An aspartate on one helix of the target, a YecA family protein from Methylobacterium, lay among largely hydrophobic neighbours and accepted hydrogen bonds from the backbone of the starting nanobody. All structures and changes in binding described here came from computation, not experiment.

Target sequence: MSRADELRALLARVEEAEGGDLMLEADLLALLGGPIHDWPKRWLGLGFHPTLRVDEARDLIRRVLPDWWASSGLCSLTGHASIGPDYNGPAAERLKAEWPEERFHEGFHADLKPGDGPHRECLALIAALLSALLAREADHG

Starting nanobody: QVQLQESGGGLVQPGGSLRLSCAASGSVSSILLIGWYRQPPGKQREWVATIFPFVPKQYADSVKGRFAISRDNAKNTVYLQMNDLKPEDTAVYYCNAFSVSGESWGQGTQVTVSS

Predicted complex (target, then binder):
Amino acid sequence: MSRADELRALLARVEEAEGGDLMLEADLLALLGGPIHDWPKRWLGLGFHPTLRVDEARDLIRRVLPDWWASSGLCSLTGHASIGPDYNGPAAERLKAEWPEERFHEGFHADLKPGDGPHRECLALIAALLSALLAREADHG
Amino acid sequence: QVQLQESGGGLVQPGGSLRLSCAASGSVSSILLIGWYRQPPGKQREWVATIFPFVPKQYADSVKGRFAISRDNAKNTVYLQMNDLKPEDTAVYYCNAFSVSGESWGQGTQVTVSS
């Protein structure tokens, strides 16, 4: 199974998730976090829950896509998120080389169906992250 | 809590094979990650391989293509098949699991690869 196929499967699980999911978290870290021995210790066990805590979903994005902006929120209809490269920050030249601005300036978005509490916002952030990574795989594949 | 017990270590010649077993007991349904580490003589413990819930297994670069990790859910046992063994693979091999209750380690099994 290619990395793009793995990312698509994970995105489908995120889009269908009704709430936080410890196994989904473990699989996210496996695909996105680099070698397991380099993970922060709190990512293992009970300390890091990006499907439950908005701050930790944002931390995952920062680790995987450094210097990206992230916006997210909830309403009665959806959890929503948008992320993209920060072309106005100190990493702009690196980001333009990796993520050409003419193609990616609008960023990546997710709106997920209604669910319980802050999980919807977390899952939307993760869905946007996975969409960005899928777009990167399409450029390299 | 999760308890782990390794077995299958021993003395083997270079190029040989061994299969290690890690039997898990206790709250085994709460295991999120399970795998193997090793500690060579005089060195720090290093990661070898890990099984994740649904995504592909990962291996350290030094063992890719030679080692295979697998799981038998009916027996709650994880295996490490070690082929084409080299003197550098000599170590105490530890089973490790992360569960909702935290990290668990086995007591280790010695693997010695020597002529």
């Amino acid at each position: 199974m290619s990395r793009a196929d793995e990312l698509r499967a994970l995105l489908a699980r995120v889009e269908e998730a009704e709430g936080g999911d410890l196994m989904l978290e473990a699989d996210l870290l496996a695909l996105l976090g680099g070698p397991i021995h380099d993970w922060p210790k709190r990512w293992l066990g009970l300390g890091f829950h990006p499907t439950l805590r908005v701050d930790e979903a944002r931390d995952l994005i920062r680790r995987v896509l450094p210097d990206w902006w992230a916006s997210s929120g909830l309403c009665s209809l959806t959890g929503h998120a948008s992320i993209g490269p920060d072309y106005n920050g100190p990493a702009a030249e690196r980001l333009k080389a990796e993520w050409p601005e003419e193609r990616f300036h609008e960023g990546f978005h997710a709106d997920l169906k209604p669910g319980d509490g802050p999980h919807r916002e977390c899952l939307a952030l993760i869905a946007a992250l996975l969409s960005a990574l899928l777009a990167r795989e399409a450029d390299h594949g | 809590q999760v308890q782990l017990q390794e077995s299958g270590g021993g003395l083997v010649q270079p190029g040989g094979s061994l299969r290690l077993s890690c039997a898990a007991s206790g709250s085994v349904s709460s295991i999120l990650l399970i795998g193997w580490y090793r500690q060579p003589p005089g060195k720090q413990r290093e990661w070898v391989a890990t099984i994740f819930p649904f995504v592909p297994k990962q291996y350290a670069d030094s063992v890719k293509g030679r080692f295979a990790i697998s799981r038998d859910n009916a027996k709650n046992t994880v295996y490490l098949q070690m082929n084409d063994l080299k003197p550098e693979d000599t170590a105490v091999y530890y089973c490790n699991a992360f569960s909702v209750s935290g990290e668990s380690w086995g007591q280790g099994t010695q693997v010695t690869v020597s002529s």

Residues were numbered sequentially along each chain, not by an antibody scheme. The aspartate, target D27, faced the binder's CDR2 loop, while CDR1, CDR3 and the framework touched the surrounding surface. Every substitution was made in the binder and compared with the baseline, the best design up to that point.

P to F at position 53, together with V to N at position 55, appeared to impair predicted binding severely. In CDR2, P53 had rested on target M23, A26 and D27, while V55 had touched L31 and hydrogen-bonded to D27 through its backbone. The design had no reliable modelled complex, and the two effects could not be separated.

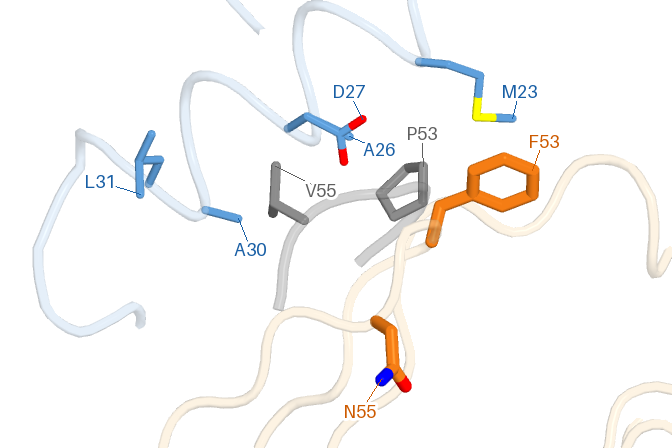
P to F at position 53 and V to N at position 55 near target M23, D27 and L31, with old side chains gray, new ones orange and target residues blue. Only one of the repeated predictions is pictured each time, with dashes for its possible hydrogen bonds; a bond that most other predictions lack is treated as absent in the text.

With E to N at position 103, the binder was predicted to bind far less avidly, and its placement became uncertain. This CDR3 glutamate had made no consistent target contact, so the contacts did not explain the loss.

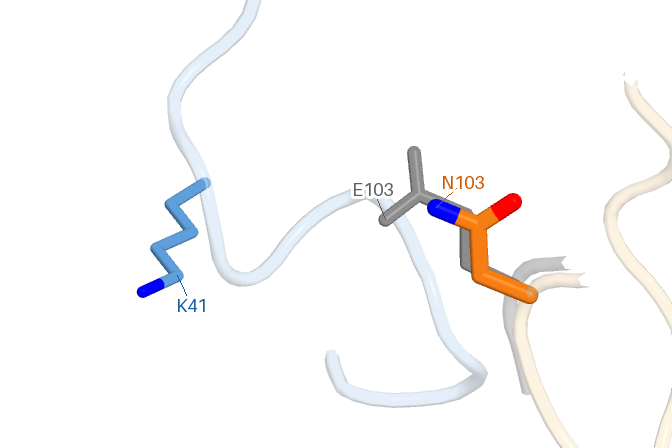
E to N at position 103, with target K41.

Binding was evaluated for P to N at position 53 alone, which greatly hurt predicted binding and left no dependable pose. Proline probably both stiffened the loop and supplied a compact nonpolar surface for target M23 and A26, roles that asparagine would fill poorly.

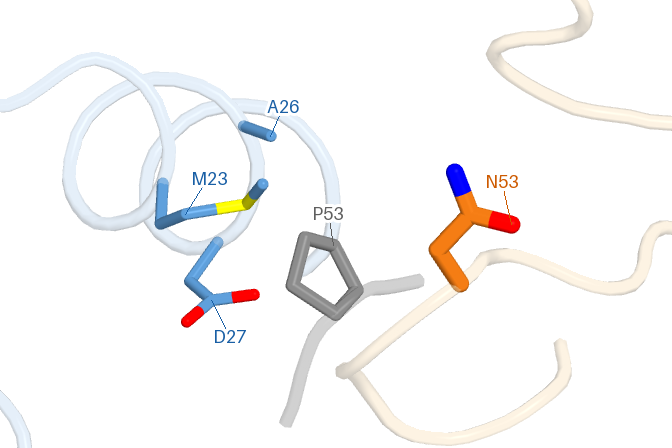
P to N at position 53, with target M23, A26 and D27.

P to E at position 56, combined with F to L at position 98, appeared to weaken modelled binding sharply. P56 in CDR2 had touched target E6, and F98 in CDR3 had touched L44; the new complex could not be placed with confidence. A glutamate near target E6 and D27 may have been repelled, although it was not tested alone.

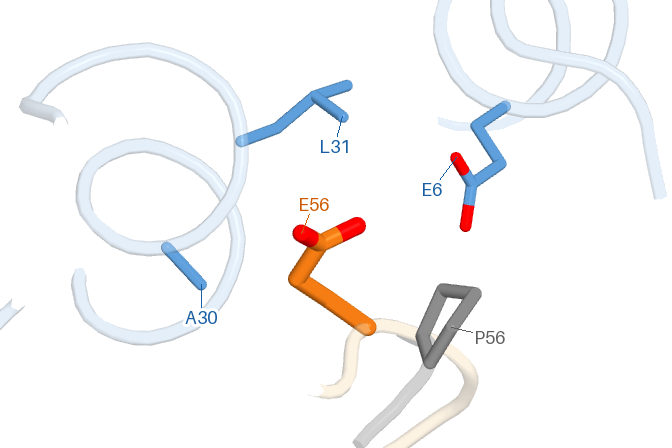
P to E at position 56, with target E6, A30 and L31.

With P to V at position 56, the binder was expected to bind more avidly. Whereas proline had touched target E6, valine packed against D27, A30 and L31 and formed a backbone hydrogen bond to D27. Valine has the amide hydrogen that proline lacks, which plausibly allowed this bond. Binder P53 and V55 lost some packing against D27, but the design became the baseline.

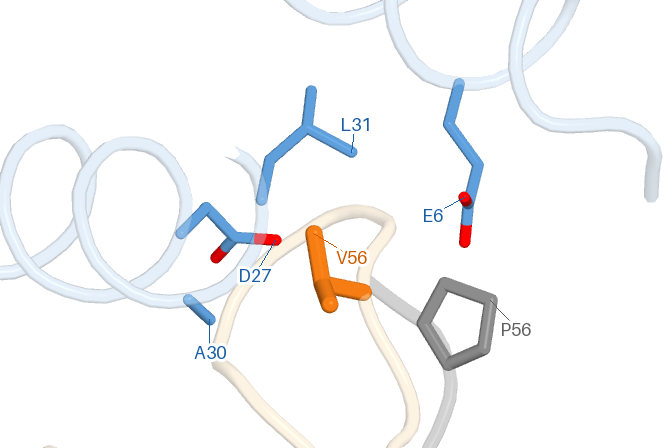
P to V at position 56, with target E6, D27, A30 and L31.

Binding was evaluated for L to N at position 32 with F to N at position 54, which markedly hurt the prediction. L32 in CDR1 had contacted target L22, M23 and L46, and F54 in CDR2 had covered R13, M23, L24 and D27. No credible pose remained, perhaps because small polar amides could not replace these hydrophobic side chains.

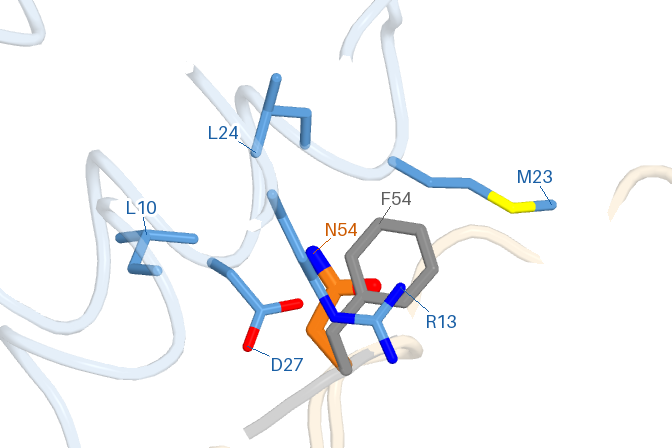
F to N at position 54, overlaid on the earlier pose, with target R13, M23, L24 and D27.

F to I at position 52 appeared to impair predicted binding severely, leaving the complex poorly defined. This CDR2 phenylalanine had spanned target A26, D27, A30, I36 and W39. Isoleucine is also hydrophobic, so the ring's size and flat shape probably mattered.

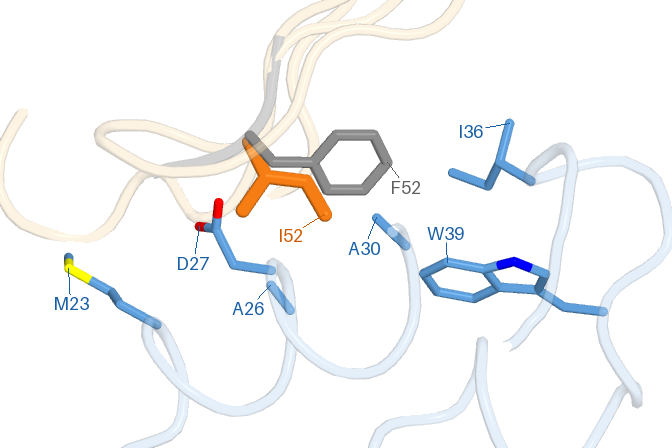
F to I at position 52, overlaid on the earlier pose, with target A26, A30, I36 and W39.

With F to R at position 52 and F to Y at position 54, the binder was predicted to bind much less avidly and had no settled pose. Arginine brought charge to the largely nonpolar patch around target A26 and A30, while tyrosine added a hydroxyl to the ring that had contacted M23 and L24. Either could have contributed.

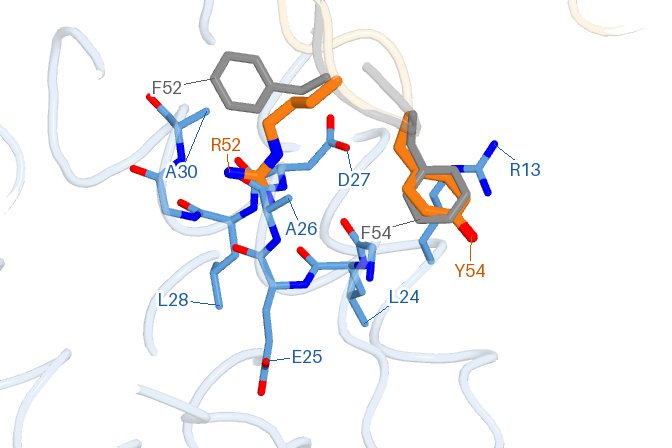
F to R at position 52 and F to Y at position 54, overlaid on the earlier pose, with target R13, M23, D27 and A30.

Binding was evaluated for F to K at position 52, which greatly hurt computed binding. No trustworthy complex emerged, suggesting that a positive charge near target D27 could not compensate for the ring's packing.

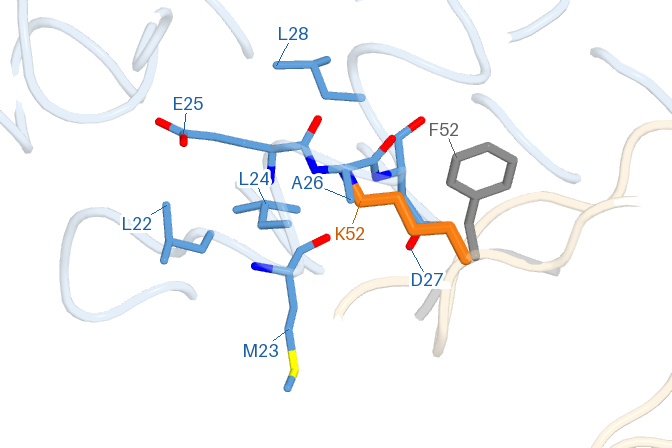
F to K at position 52, overlaid on the earlier pose, with target M23, A26 and D27.

S to A at position 99 appeared to have little effect on predicted binding. This CDR3 serine had only grazed target L46, and alanine made no steady contact, so little was at stake. The baseline kept serine.

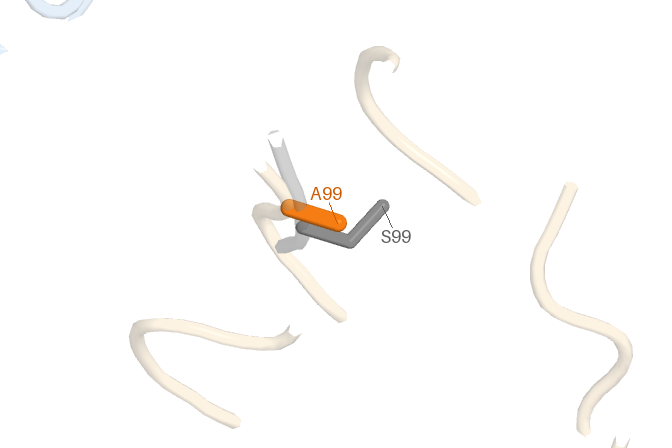
S to A at position 99, with no target residue close enough to be drawn.

With V to G at position 56, the binder was expected to bind less avidly. Valine's packing and hydrogen bond gave way to a faint contact with target D27, and binder F54 lost its packing against M23 and L24. Since glycine also has an amide hydrogen, valine's side chain probably helped to hold the loop in position.

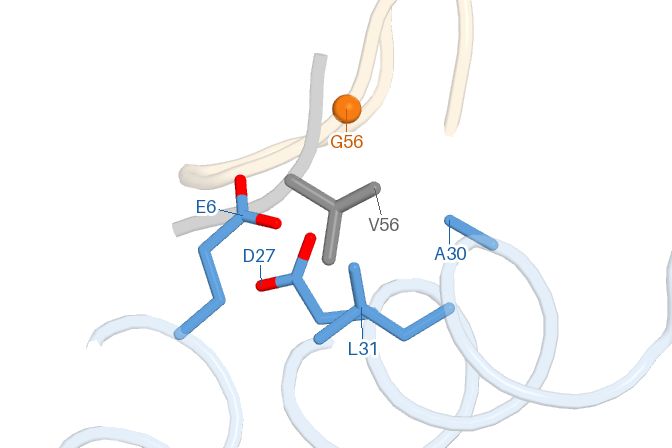
V to G at position 56, with target D27, A30 and L31.

Binding was evaluated for L to A at position 33, which helped predicted binding. In CDR1, leucine had packed against target I36, whereas alanine only brushed I36 and L44. Elsewhere, binder W47 gained contact with target P35 and binder V55 with E6 and L10, although binder L32 lost L46. The smaller side chain may have let the binder settle more favorably, and it was carried forward.

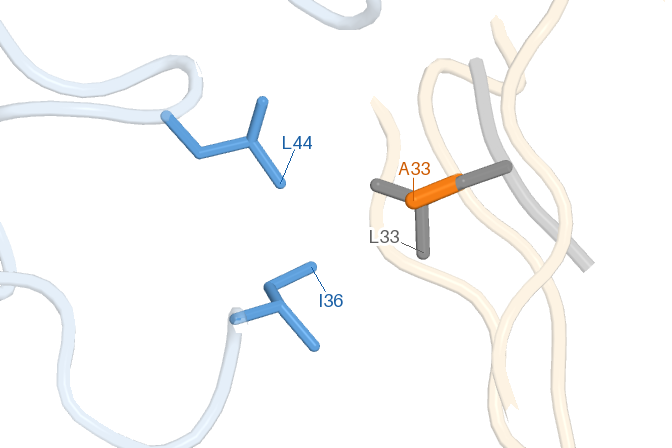
L to A at position 33, with target I36 and L44.

Q to W at position 58, together with F to L at position 98, appeared to improve modelled binding. In CDR2, Q58 had hydrogen-bonded to the backbone of target A30, G34 and I36; tryptophan instead lay across these residues and P35, W39 and P40. Position 98 exchanged target I36 for P40 and K41 while keeping L44, and binder T50 and F52 also released I36. Broad nonpolar packing may have outweighed the lost hydrogen bonds, but neither substitution could be credited alone. Both entered the baseline.

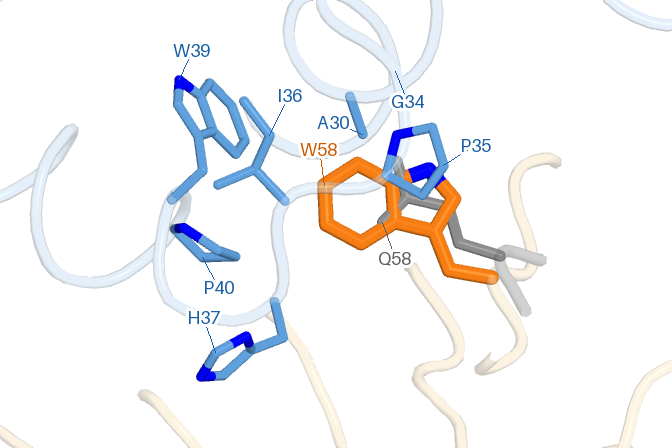
Q to W at position 58, with target A30, G34, P35, I36, W39 and P40.

With V to A at position 100, the binder was predicted to bind much as before. Valine in CDR3 had lightly touched target L22, and alanine lightly touched L22 and L44, consistent with a peripheral position. The substitution was not retained.

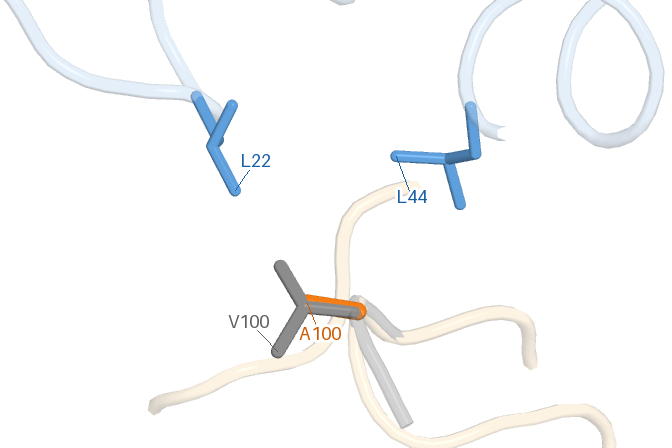
V to A at position 100, with target L22 and L44.

Binding was evaluated for W to L at position 58 with V to I at position 100, which hurt predicted binding. Tryptophan's broad footprint shrank to a marginal contact with target A30, while isoleucine packed more closely on L22. Loss of the ring was the likelier cause, though it was not isolated.

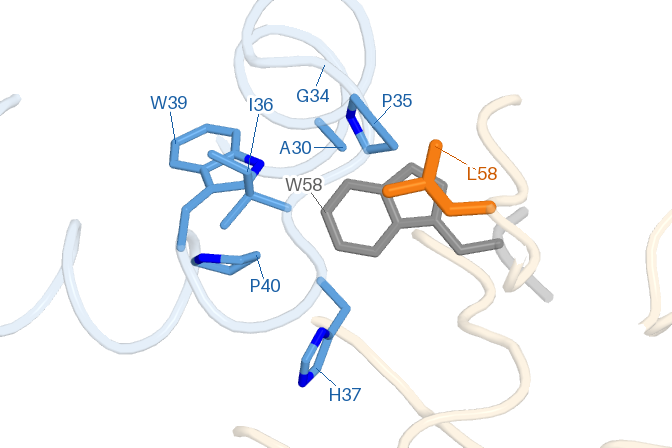
W to L at position 58, with target A30, P35, I36 and W39.

P to S at position 53 appeared to impair computed binding severely. Proline had sat against target M23 and A26, and the serine design had no reliable pose. As with asparagine, a more flexible, polar residue seemed unsuited to this spot.

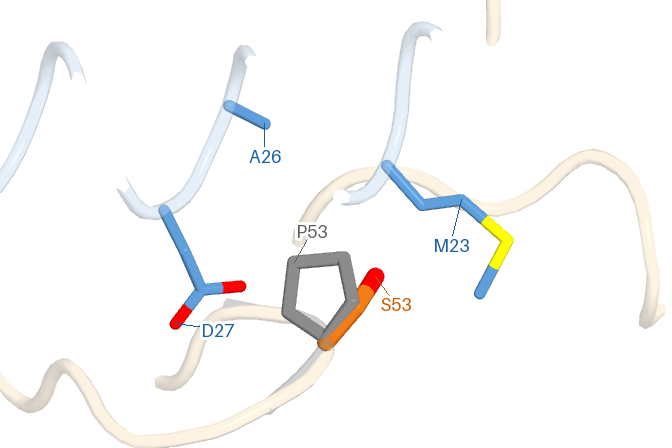
P to S at position 53, with target M23, A26 and D27.

With F to S at position 54, the binder was expected to bind far less avidly and could not be placed confidently. Serine could in principle have kept the backbone hydrogen bond to target D27, so the loss probably reflected the ring's missing contacts with R13, M23 and L24.

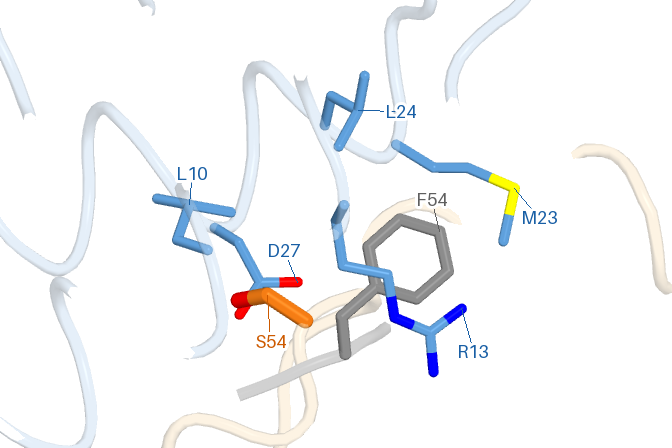
F to S at position 54, overlaid on the earlier pose, with target R13, M23, L24 and D27.

Binding was evaluated for L to T at position 32, which greatly hurt predicted binding. Leucine had bridged target L22, M23, W43 and L44, whereas threonine retained only W43. The shorter, more polar side chain apparently could not fill this hydrophobic patch, despite closer packing of binder V100 on target L22.

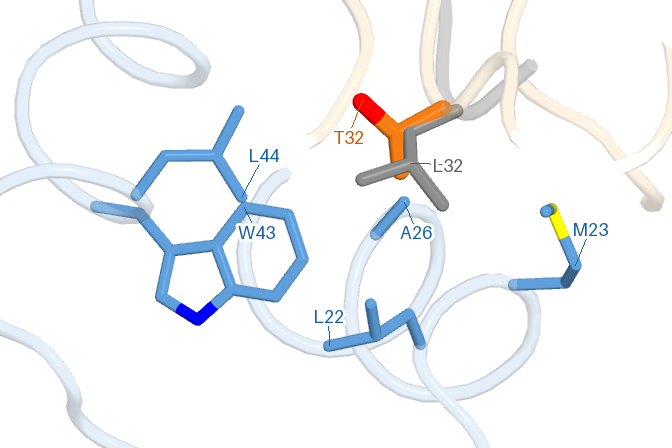
L to T at position 32, with target L22, M23, W43 and L44.

The best design overall carried L to A at position 33, P to V at position 56, Q to W at position 58 and F to L at position 98. Its modelled interface was confident, and its predicted binding was far better than that of the starting nanobody.

Final nanobody: QVQLQESGGGLVQPGGSLRLSCAASGSVSSILAIGWYRQPPGKQREWVATIFPFVVKWYADSVKGRFAISRDNAKNTVYLQMNDLKPEDTAVYYCNALSVSGESWGQGTQVTVSS

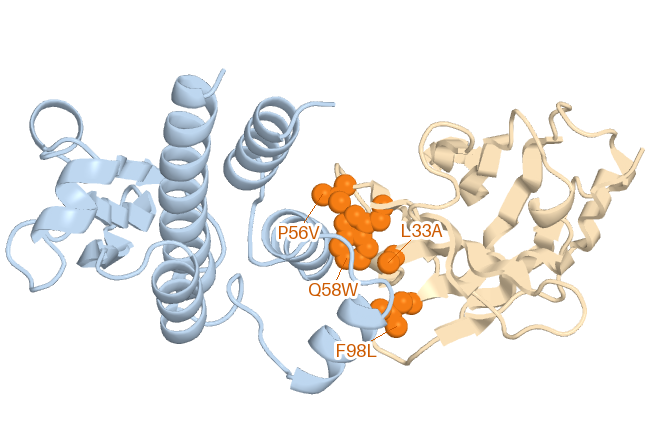
The final complex, with the target pale blue, the binder pale orange and side chains that differ from the start as orange spheres.

The predictions favored a binder that offered target D27 backbone hydrogen bonds from positions 54 to 56 and covered its surroundings with nonpolar side chains. These were phenylalanine at 52 over target A26 and A30, proline at 53 against M23, phenylalanine at 54 beside R13 and L24, and valine at 56 against A30 and L31. Around this core, they favored leucine at 32 among target L22, M23, W43 and L44, a small residue at 33, and, as a pair, tryptophan at 58 over the G34 to P40 stretch with leucine at 98. Binder E103, which formed a salt bridge with target K41 in the final model, was best retained, whereas positions 99 and 100 tolerated alanine. The predictions disfavored polar replacements at 32, 53 and 54, aliphatic or positively charged residues at 52, and glycine or proline at 56.